Scientist: The target is a YqcC-like domain-containing protein from Thiopseudomonas alkaliphila, possibly just one domain of it: MSAEIRAQLASAFEELVIEMQALDWWTLPRPSLAALASEQPFAADTMAFNQWLRWVFVERLQALLDSPESALPTRCSIEPMAEYMHQHELEKVAALLAKLRLIDQLLTQE

The starting binder is a nanobody: EVQLVESGGGLVQPGGSLRLSCAASGFTSSSYVMSWVRQAPGKGLEWVATISNFFDDTDYVDSVKGRFTISRDNAKKSLYLQMNSLRAEDTAVYYCAAIEFLRGRRPTAREYRGQGTLVTVSS

This is the structural model for those sequences.
Amino acid sequence: MSAEIRAQLASAFEELVIEMQALDWWTLPRPSLAALASEQPFAADTMAFNQWLRWVFVERLQALLDSPESALPTRCSIEPMAEYMHQHELEKVAALLAKLRLIDQLLTQE
Amino acid sequence: EVQLVESGGGLVQPGGSLRLSCAASGFTSSSYVMSWVRQAPGKGLEWVATISNFFDDTDYVDSVKGRFTISRDNAKKSLYLQMNSLRAEDTAVYYCAAIEFLRGRRPTAREYRGQGTLVTVSS
């Protein structure tokens, strides 16, 4: 992966954190180990999506950025799921969704 | 129209292995999550494994961890389940399942399930 893409990803990650802080999502409680390990058939996570974003997605992305020699994943497409899960408050989360879309684009290799 | 077609089921002895395949077609979005679910005779559906469309993270029900491996070939649009160390309690119809997330004014989730493939683990 190019150094430019990693720099753009780091910038997008910082902006995502800012948007999560503005939504009061950064201080969400850590989910239980059972909730972290559980997925329902045909459904997304059994924890709230914003909890999953804070404690699974963000932590994975930070680990990726902390390991510059690591291979990047082959695809990321989280923004449409985020839109669906928060369709009741799209205006409130619009800035957050924009950052997720940028991260999806940076991690998707075409 | 999304179609999911499972294959690879059969009769196997305890301790044996099988590899299930699911051929997928018709997705209009790159945002989808795929899973294997199973239904033992006379029982309800049980989630077995999921592979995500972010980081290709995988997750499994506790009873199959260390024995089953889910994988995906994005170029072939195929989902796989490698099942090792099979036990009698693994006998079930295994279904390939997917949720497709669609962007738009009204974000939508569409659910799909194949017709299933039978796995029988018996002496």

Which part of the target matters here?

Colleague: The site includes a loop from E39 to F42, a helical stretch from W52 to L64, a loop from P73 to S77, and a mostly helical surface from I78 to L90, along with R101. Numbering runs sequentially along each chain, without an antibody scheme. All structures and effects on binding are computed, not measured. Each variant is compared with its parent, the best design up to that point.

Scientist: What does T to F at position 108 of the binder do?

Colleague: T108 is in CDR3 and has no assignable contacts, because the starting design cannot be placed reliably on the target. The predicted effect is negative. The placement is still uncertain with F108, so the structure offers no explanation, and the starting design remains the parent.

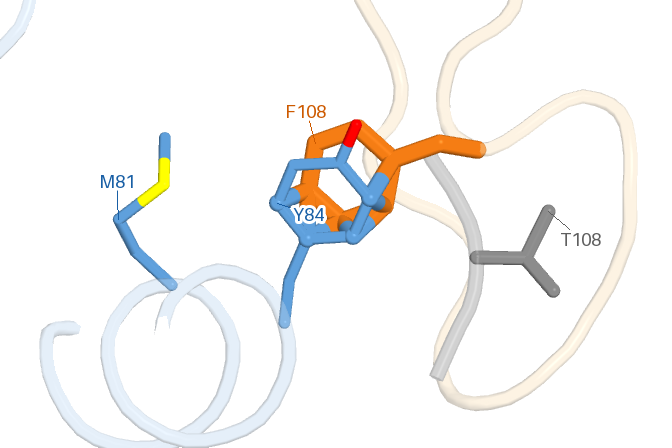
T to F at position 108 near target M81 and Y84, with the old side chain in gray, the new one in orange and target residues in blue. Only one of the repeated predictions is pictured each time, with dashes for its possible hydrogen bonds; the text counts only contacts that most of the models share.

Scientist: What about S to I at position 52 together with N to D at position 53?

Colleague: Both are in CDR2, again with no dependable contacts beforehand. The pair is expected to help greatly. The binder now takes a defined position, with I52 against target W52 and D53 in a salt bridge with target R75. A hydrophobic contact beside a charge pair plausibly anchors the loop, though neither mutation can be credited alone. Both are carried forward.

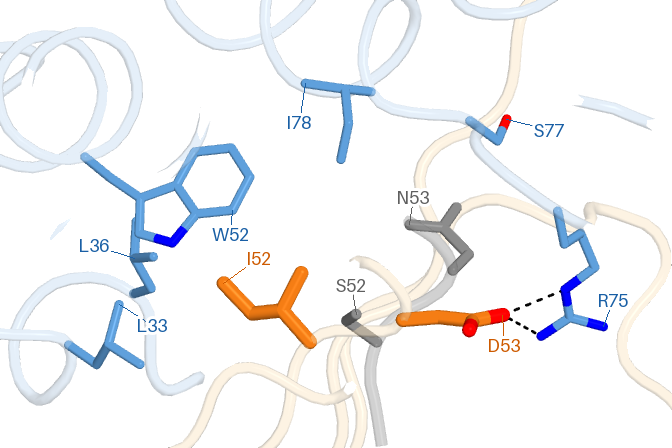
S to I at position 52 and N to D at position 53, with target residues including W52, R75 and S77.

Scientist: And T to R at position 108?

Colleague: In this parent, T108 only grazes target Y84. Predicted binding is essentially unchanged. Arginine grazes the same ring, while binder D57 loses its packing against target R60. The longer, charged side chain seems to find nothing useful at this edge of the interface, and threonine stays.

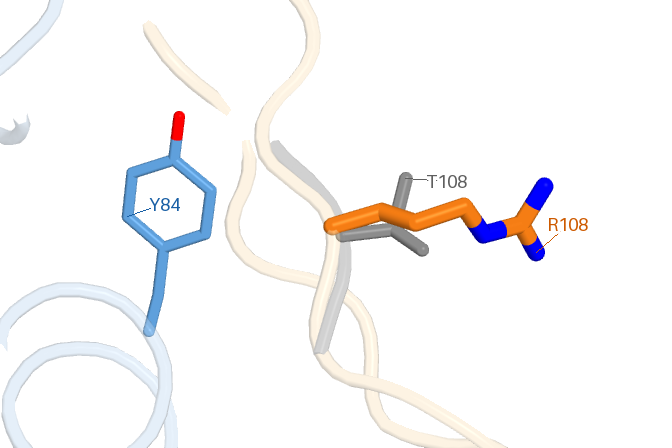
T to R at position 108, beside target Y84.

Scientist: How does F to D at position 54 fare, combined with E to T at position 111?

Colleague: F54, in CDR2, nestles among target W52, F57, R60, L61 and C76, whereas E111, in CDR3, has no consistent partner. The predicted effect is strongly negative, and the binder no longer has a reliable placement. Exchanging an aromatic ring for a charge in a largely hydrophobic pocket is the likely cause, although the mutations are not separated. Neither is kept.

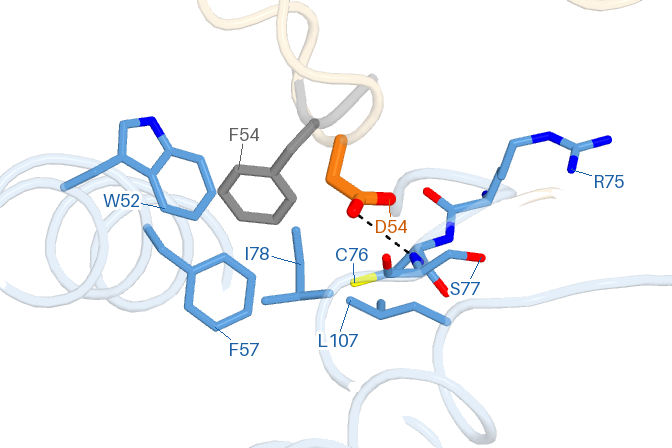
F to D at position 54, with target residues including W52, F57 and C76.

Scientist: Suppose S to N at position 31 comes with T to R at position 108?

Colleague: S31, in CDR1, hydrogen-bonds to the backbone of target S77 and lies against S77 and P80, while T108 brushes target Y84. This variant is expected to hurt, so the parent stands. N31 still bonds to S77 and touches P80, but the backbone bond goes, as do hydrogen bonds from binder S30 to target S77 and from the binder's F55 backbone to target R60. Binder D53 gains packing on target R75, and R108 brushes Y84. Since R108 alone is neutral, the bulkier asparagine probably unsettles a close polar fit.

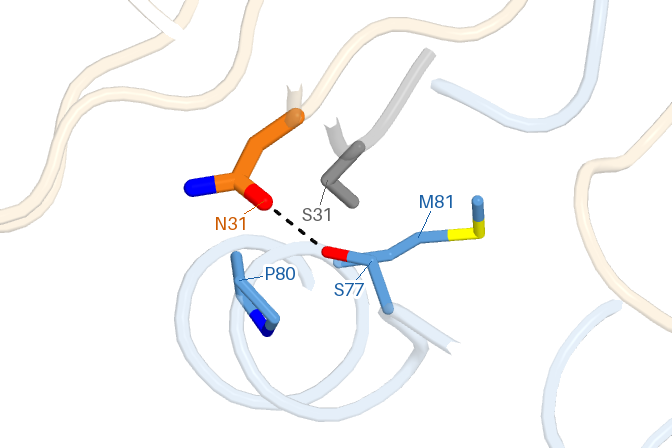
S to N at position 31, with target S77, P80 and M81.

Scientist: What happens with D to Y at position 59?

Colleague: D59, in CDR2, rests against target L33. The predicted effect is positive, and this variant becomes the parent. The binder shifts, laying Y59 along target E39, Q40 and P41. Binder T50 reaches P41 too, and hydrogen bonds form from the binder's S30 backbone to target R75 and from binder S31 to target S77. Some earlier CDR1 contacts with S77 go, along with that of binder W47 with target A37. The broad ring probably covers this loop better than aspartate can, without bringing a negative charge toward E39.

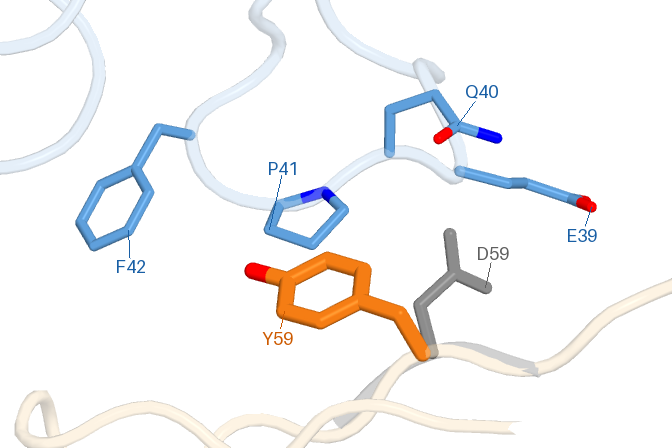
D to Y at position 59, with target E39, Q40, P41 and F42, and the old binder overlaid on the new pose.

Scientist: And G to L at position 104?

Colleague: This CDR3 glycine hydrogen-bonds through its backbone to target E83. The predicted effect is about neutral. L104 makes no lasting contact, and binder R103 loses its packing against target P80 and R101. The contacts do not explain why these losses cost so little. Glycine is retained.

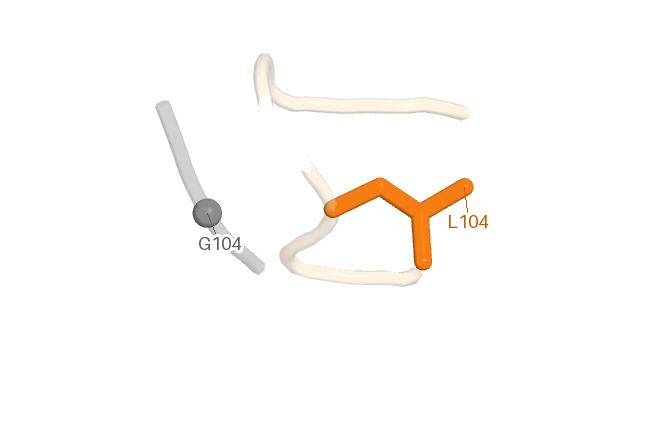
G to L at position 104, with the old binder overlaid on the new pose and no target residue near enough to draw.

Scientist: What does D to W at position 57 bring?

Colleague: D57, in CDR2, forms a salt bridge with target R60. The mutation is expected to help and is carried forward. W57 lies against target V56 and R60, and binder F54 picks up contact with target C76. The indole can cover both the valine and the arginine's long side chain, which may be worth more than a charge pair competing with water.

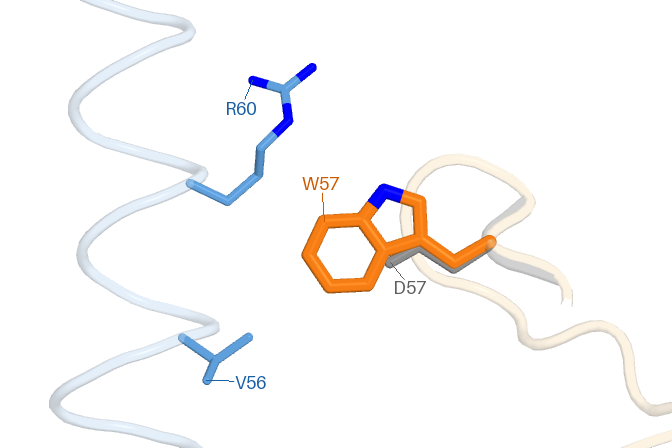
D to W at position 57, with target V56 and R60.

Scientist: How about P to L at position 107 plus T to V at position 108?

Colleague: P107, in CDR3, sits against target E83, Y84, Q87 and L90, with T108 just skimming Y84. The predicted effect is large and negative, so both mutations are dropped. L107 touches target P80, E83 and Y84 but leaves Q87 and L90, and V108 has no stable contact. Binder R103 also loses its packing on target P80, E83 and R101. Proline's rigid ring may be holding the loop in a shape that serves its neighbours.

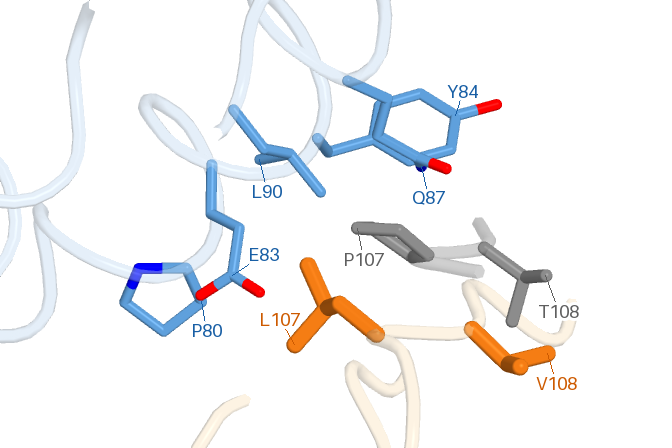
P to L at position 107 and T to V at position 108, with target P80, E83, Y84, Q87 and L90.

Scientist: What follows from W to R at position 57?

Colleague: W57 covers target V56 and R60. Arginine is expected to hurt badly. It hardly reaches V56, and binder F54 loses target C76. The likely costs are the missing aromatic surface and a positive charge near R60, so tryptophan stays.

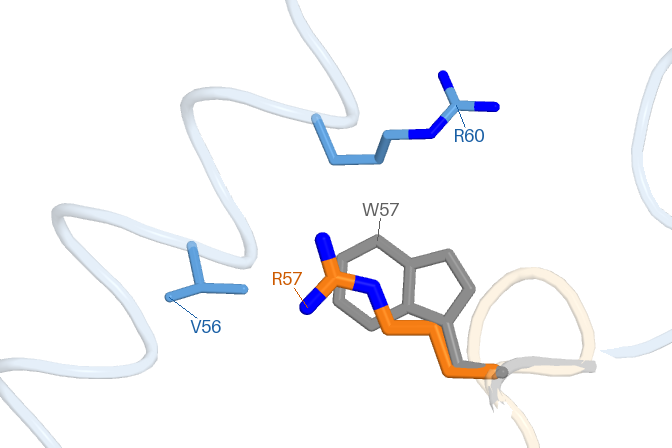
W to R at position 57, with target V56 and R60.

Scientist: And T to Y at position 50?

Colleague: T50, in CDR2, touches target P41. Here the predicted effect is strongly negative, and the parent is unchanged. Yet Y50 contacts target Q40 and P41 and hydrogen-bonds to the Q40 backbone, while binder V33 gains target F42. These contacts do not account for the result, though such a large ring may be hard to accommodate.

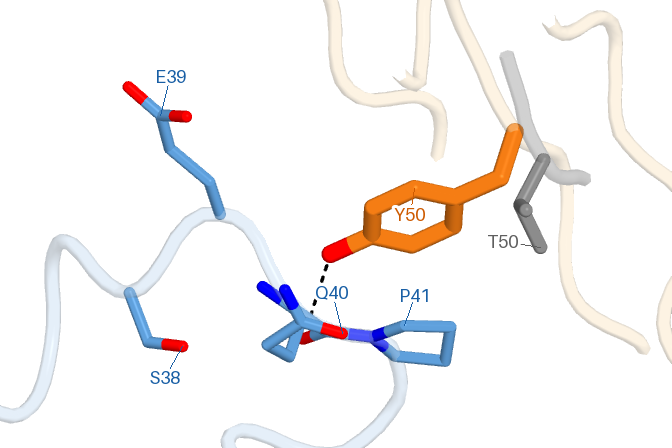
T to Y at position 50, with target S38, E39, Q40 and P41.

Scientist: What about D to Y at position 53?

Colleague: D53 lies against target R75 and S77, with a salt bridge to the former and a backbone-to-backbone hydrogen bond to the latter. The mutation is expected to hurt greatly. Y53 keeps only the packing on R75, and the binder shifts, rearranging the CDR1 hydrogen bonds and taking its T50 off target P41. A short acidic side chain seems to keep the binder aligned here, and aspartate remains.

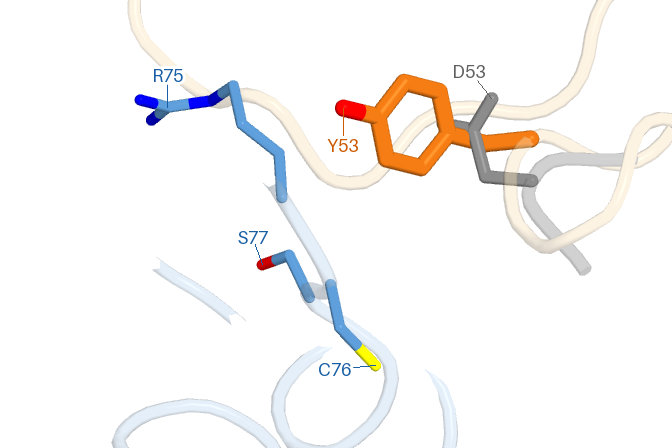
D to Y at position 53, with target R75, C76 and S77, and the old binder overlaid on the new pose.

Scientist: How does P to N at position 107 do alongside A to V at position 109?

Colleague: P107 meets target E83, Y84, Q87 and L90, and A109, also in CDR3, meets Y84. The predicted effect is strongly negative, so neither is adopted. N107 makes only glancing contact with E83, Y84 and Q87, while V109 still rests on Y84. Losing proline's compact nonpolar fit is a plausible cause, but valine may contribute.

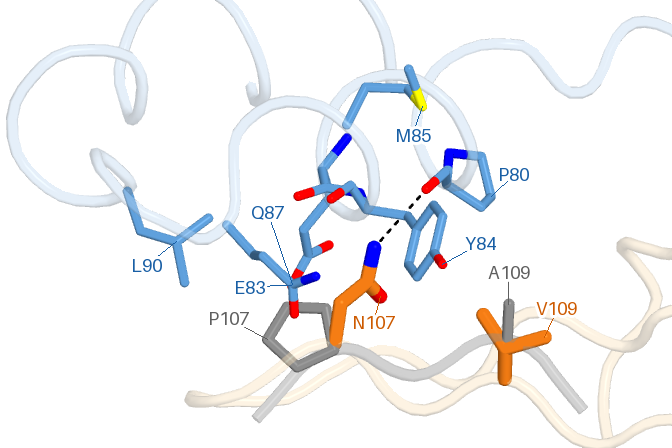
P to N at position 107 and A to V at position 109, with target residues including E83, Y84, Q87 and L90.

Scientist: And P to L at position 107 by itself?

Colleague: Proline starts on the same target patch, from E83 to L90. Leucine is expected to hurt, though less than it does with V108. It again trades Q87 and L90 for P80, and binder R103 again loses its packing, so leucine alone is enough for those changes. Hydrophobicity apparently cannot replace proline's shape, and V108 probably adds a cost in the paired variant. Proline stays.

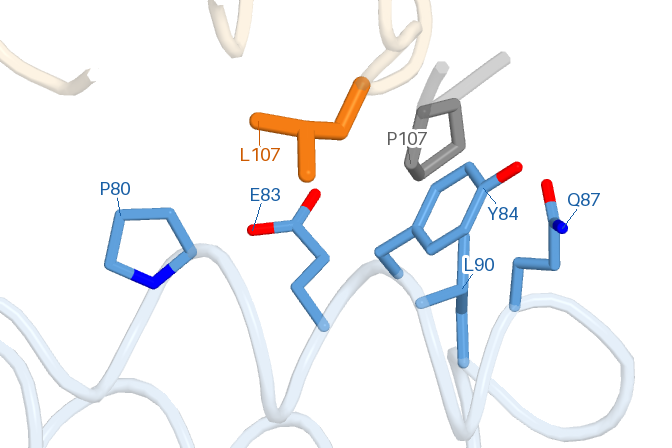
P to L at position 107, with target P80, E83, Y84, Q87 and L90.

Scientist: What does Y to D at position 59 do in this parent?

Colleague: Y59 lies along target E39, Q40 and P41. Restoring aspartate has a large negative predicted effect. D59 only skims target L33 and L36, and despite some new contacts elsewhere, binder D53 and W57 lose packing on target S77 and R60 respectively. Tyrosine appears to help seat the rest of CDR2, and it is kept.

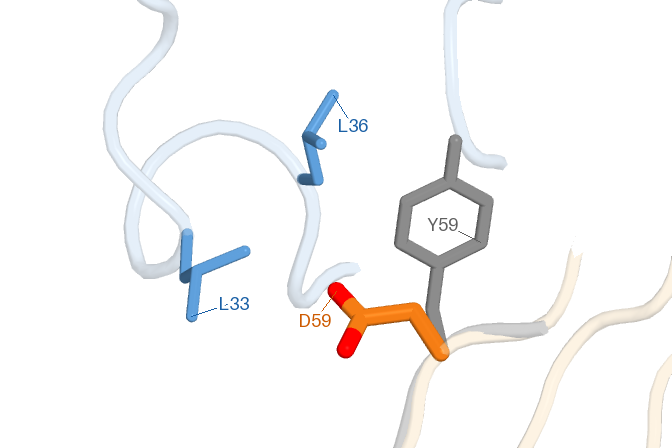
Y to D at position 59, with target L33 and L36, and the old binder overlaid on the new pose.

Scientist: What about I to Y at position 52 with F to K at position 55?

Colleague: Within CDR2, I52 now touches target F42, and F55 rests on target R60, L64 and P73. Together the mutations are expected to hurt severely, and neither is kept. Y52 contacts target F42 and W52 and bonds to the F42 backbone, but K55 finds no steady partner. Among other rearrangements, binder D53 loses target S77 and binder F54 loses target W52. Tyrosine may crowd its neighbours, and lysine may be a poor match for a nonpolar patch beside R60, but their shares cannot be separated.

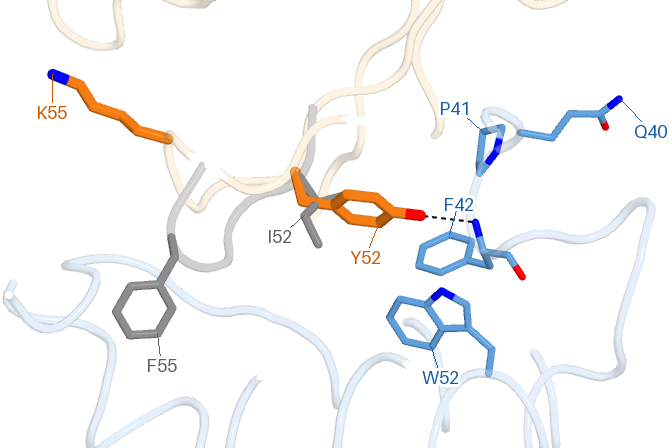
I to Y at position 52 and F to K at position 55, with target Q40, P41, F42 and W52, and the old binder overlaid on the new pose.

Scientist: Which design comes out best overall?

Colleague: The one carrying I52, D53, W57 and Y59, which is predicted to bind far better than the start, with a confidently modelled interface: EVQLVESGGGLVQPGGSLRLSCAASGFTSSSYVMSWVRQAPGKGLEWVATIIDFFDWTYYVDSVKGRFTISRDNAKKSLYLQMNSLRAEDTAVYYCAAIEFLRGRRPTAREYRGQGTLVTVSS

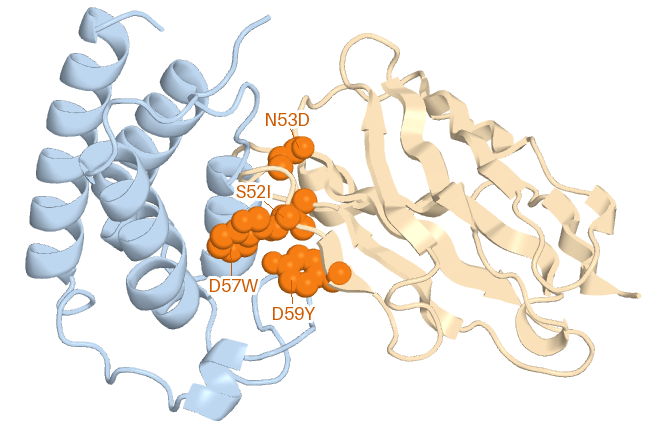
The final complex, with the target in pale blue, the binder in pale orange and side chains that differ from the start as orange spheres.

Scientist: So what does this target want from a binder?

Colleague: The predictions favor an aromatic CDR2, with F54 in the pocket around target W52, F57 and L61, F55 by target L64 and P73, W57 over target V56 and R60, and Y59 along target E39 to P41. Alongside these, they favor acidic D53 facing target R75 and aliphatic I52 against target F42. Compact binder residues suit the other close contacts: S31 by target S77, T50 by target P41 and P107 by target Y84. Binder F101 adds packing and R103 pairs with target E79 and E83, though no variant tests either.

The predictions argue against replacing the CDR2 aromatics with charged residues, putting tyrosine at binder positions 50 or 53, or giving up the proline at 107. The mutations at 104 and 108 bring no predicted gain.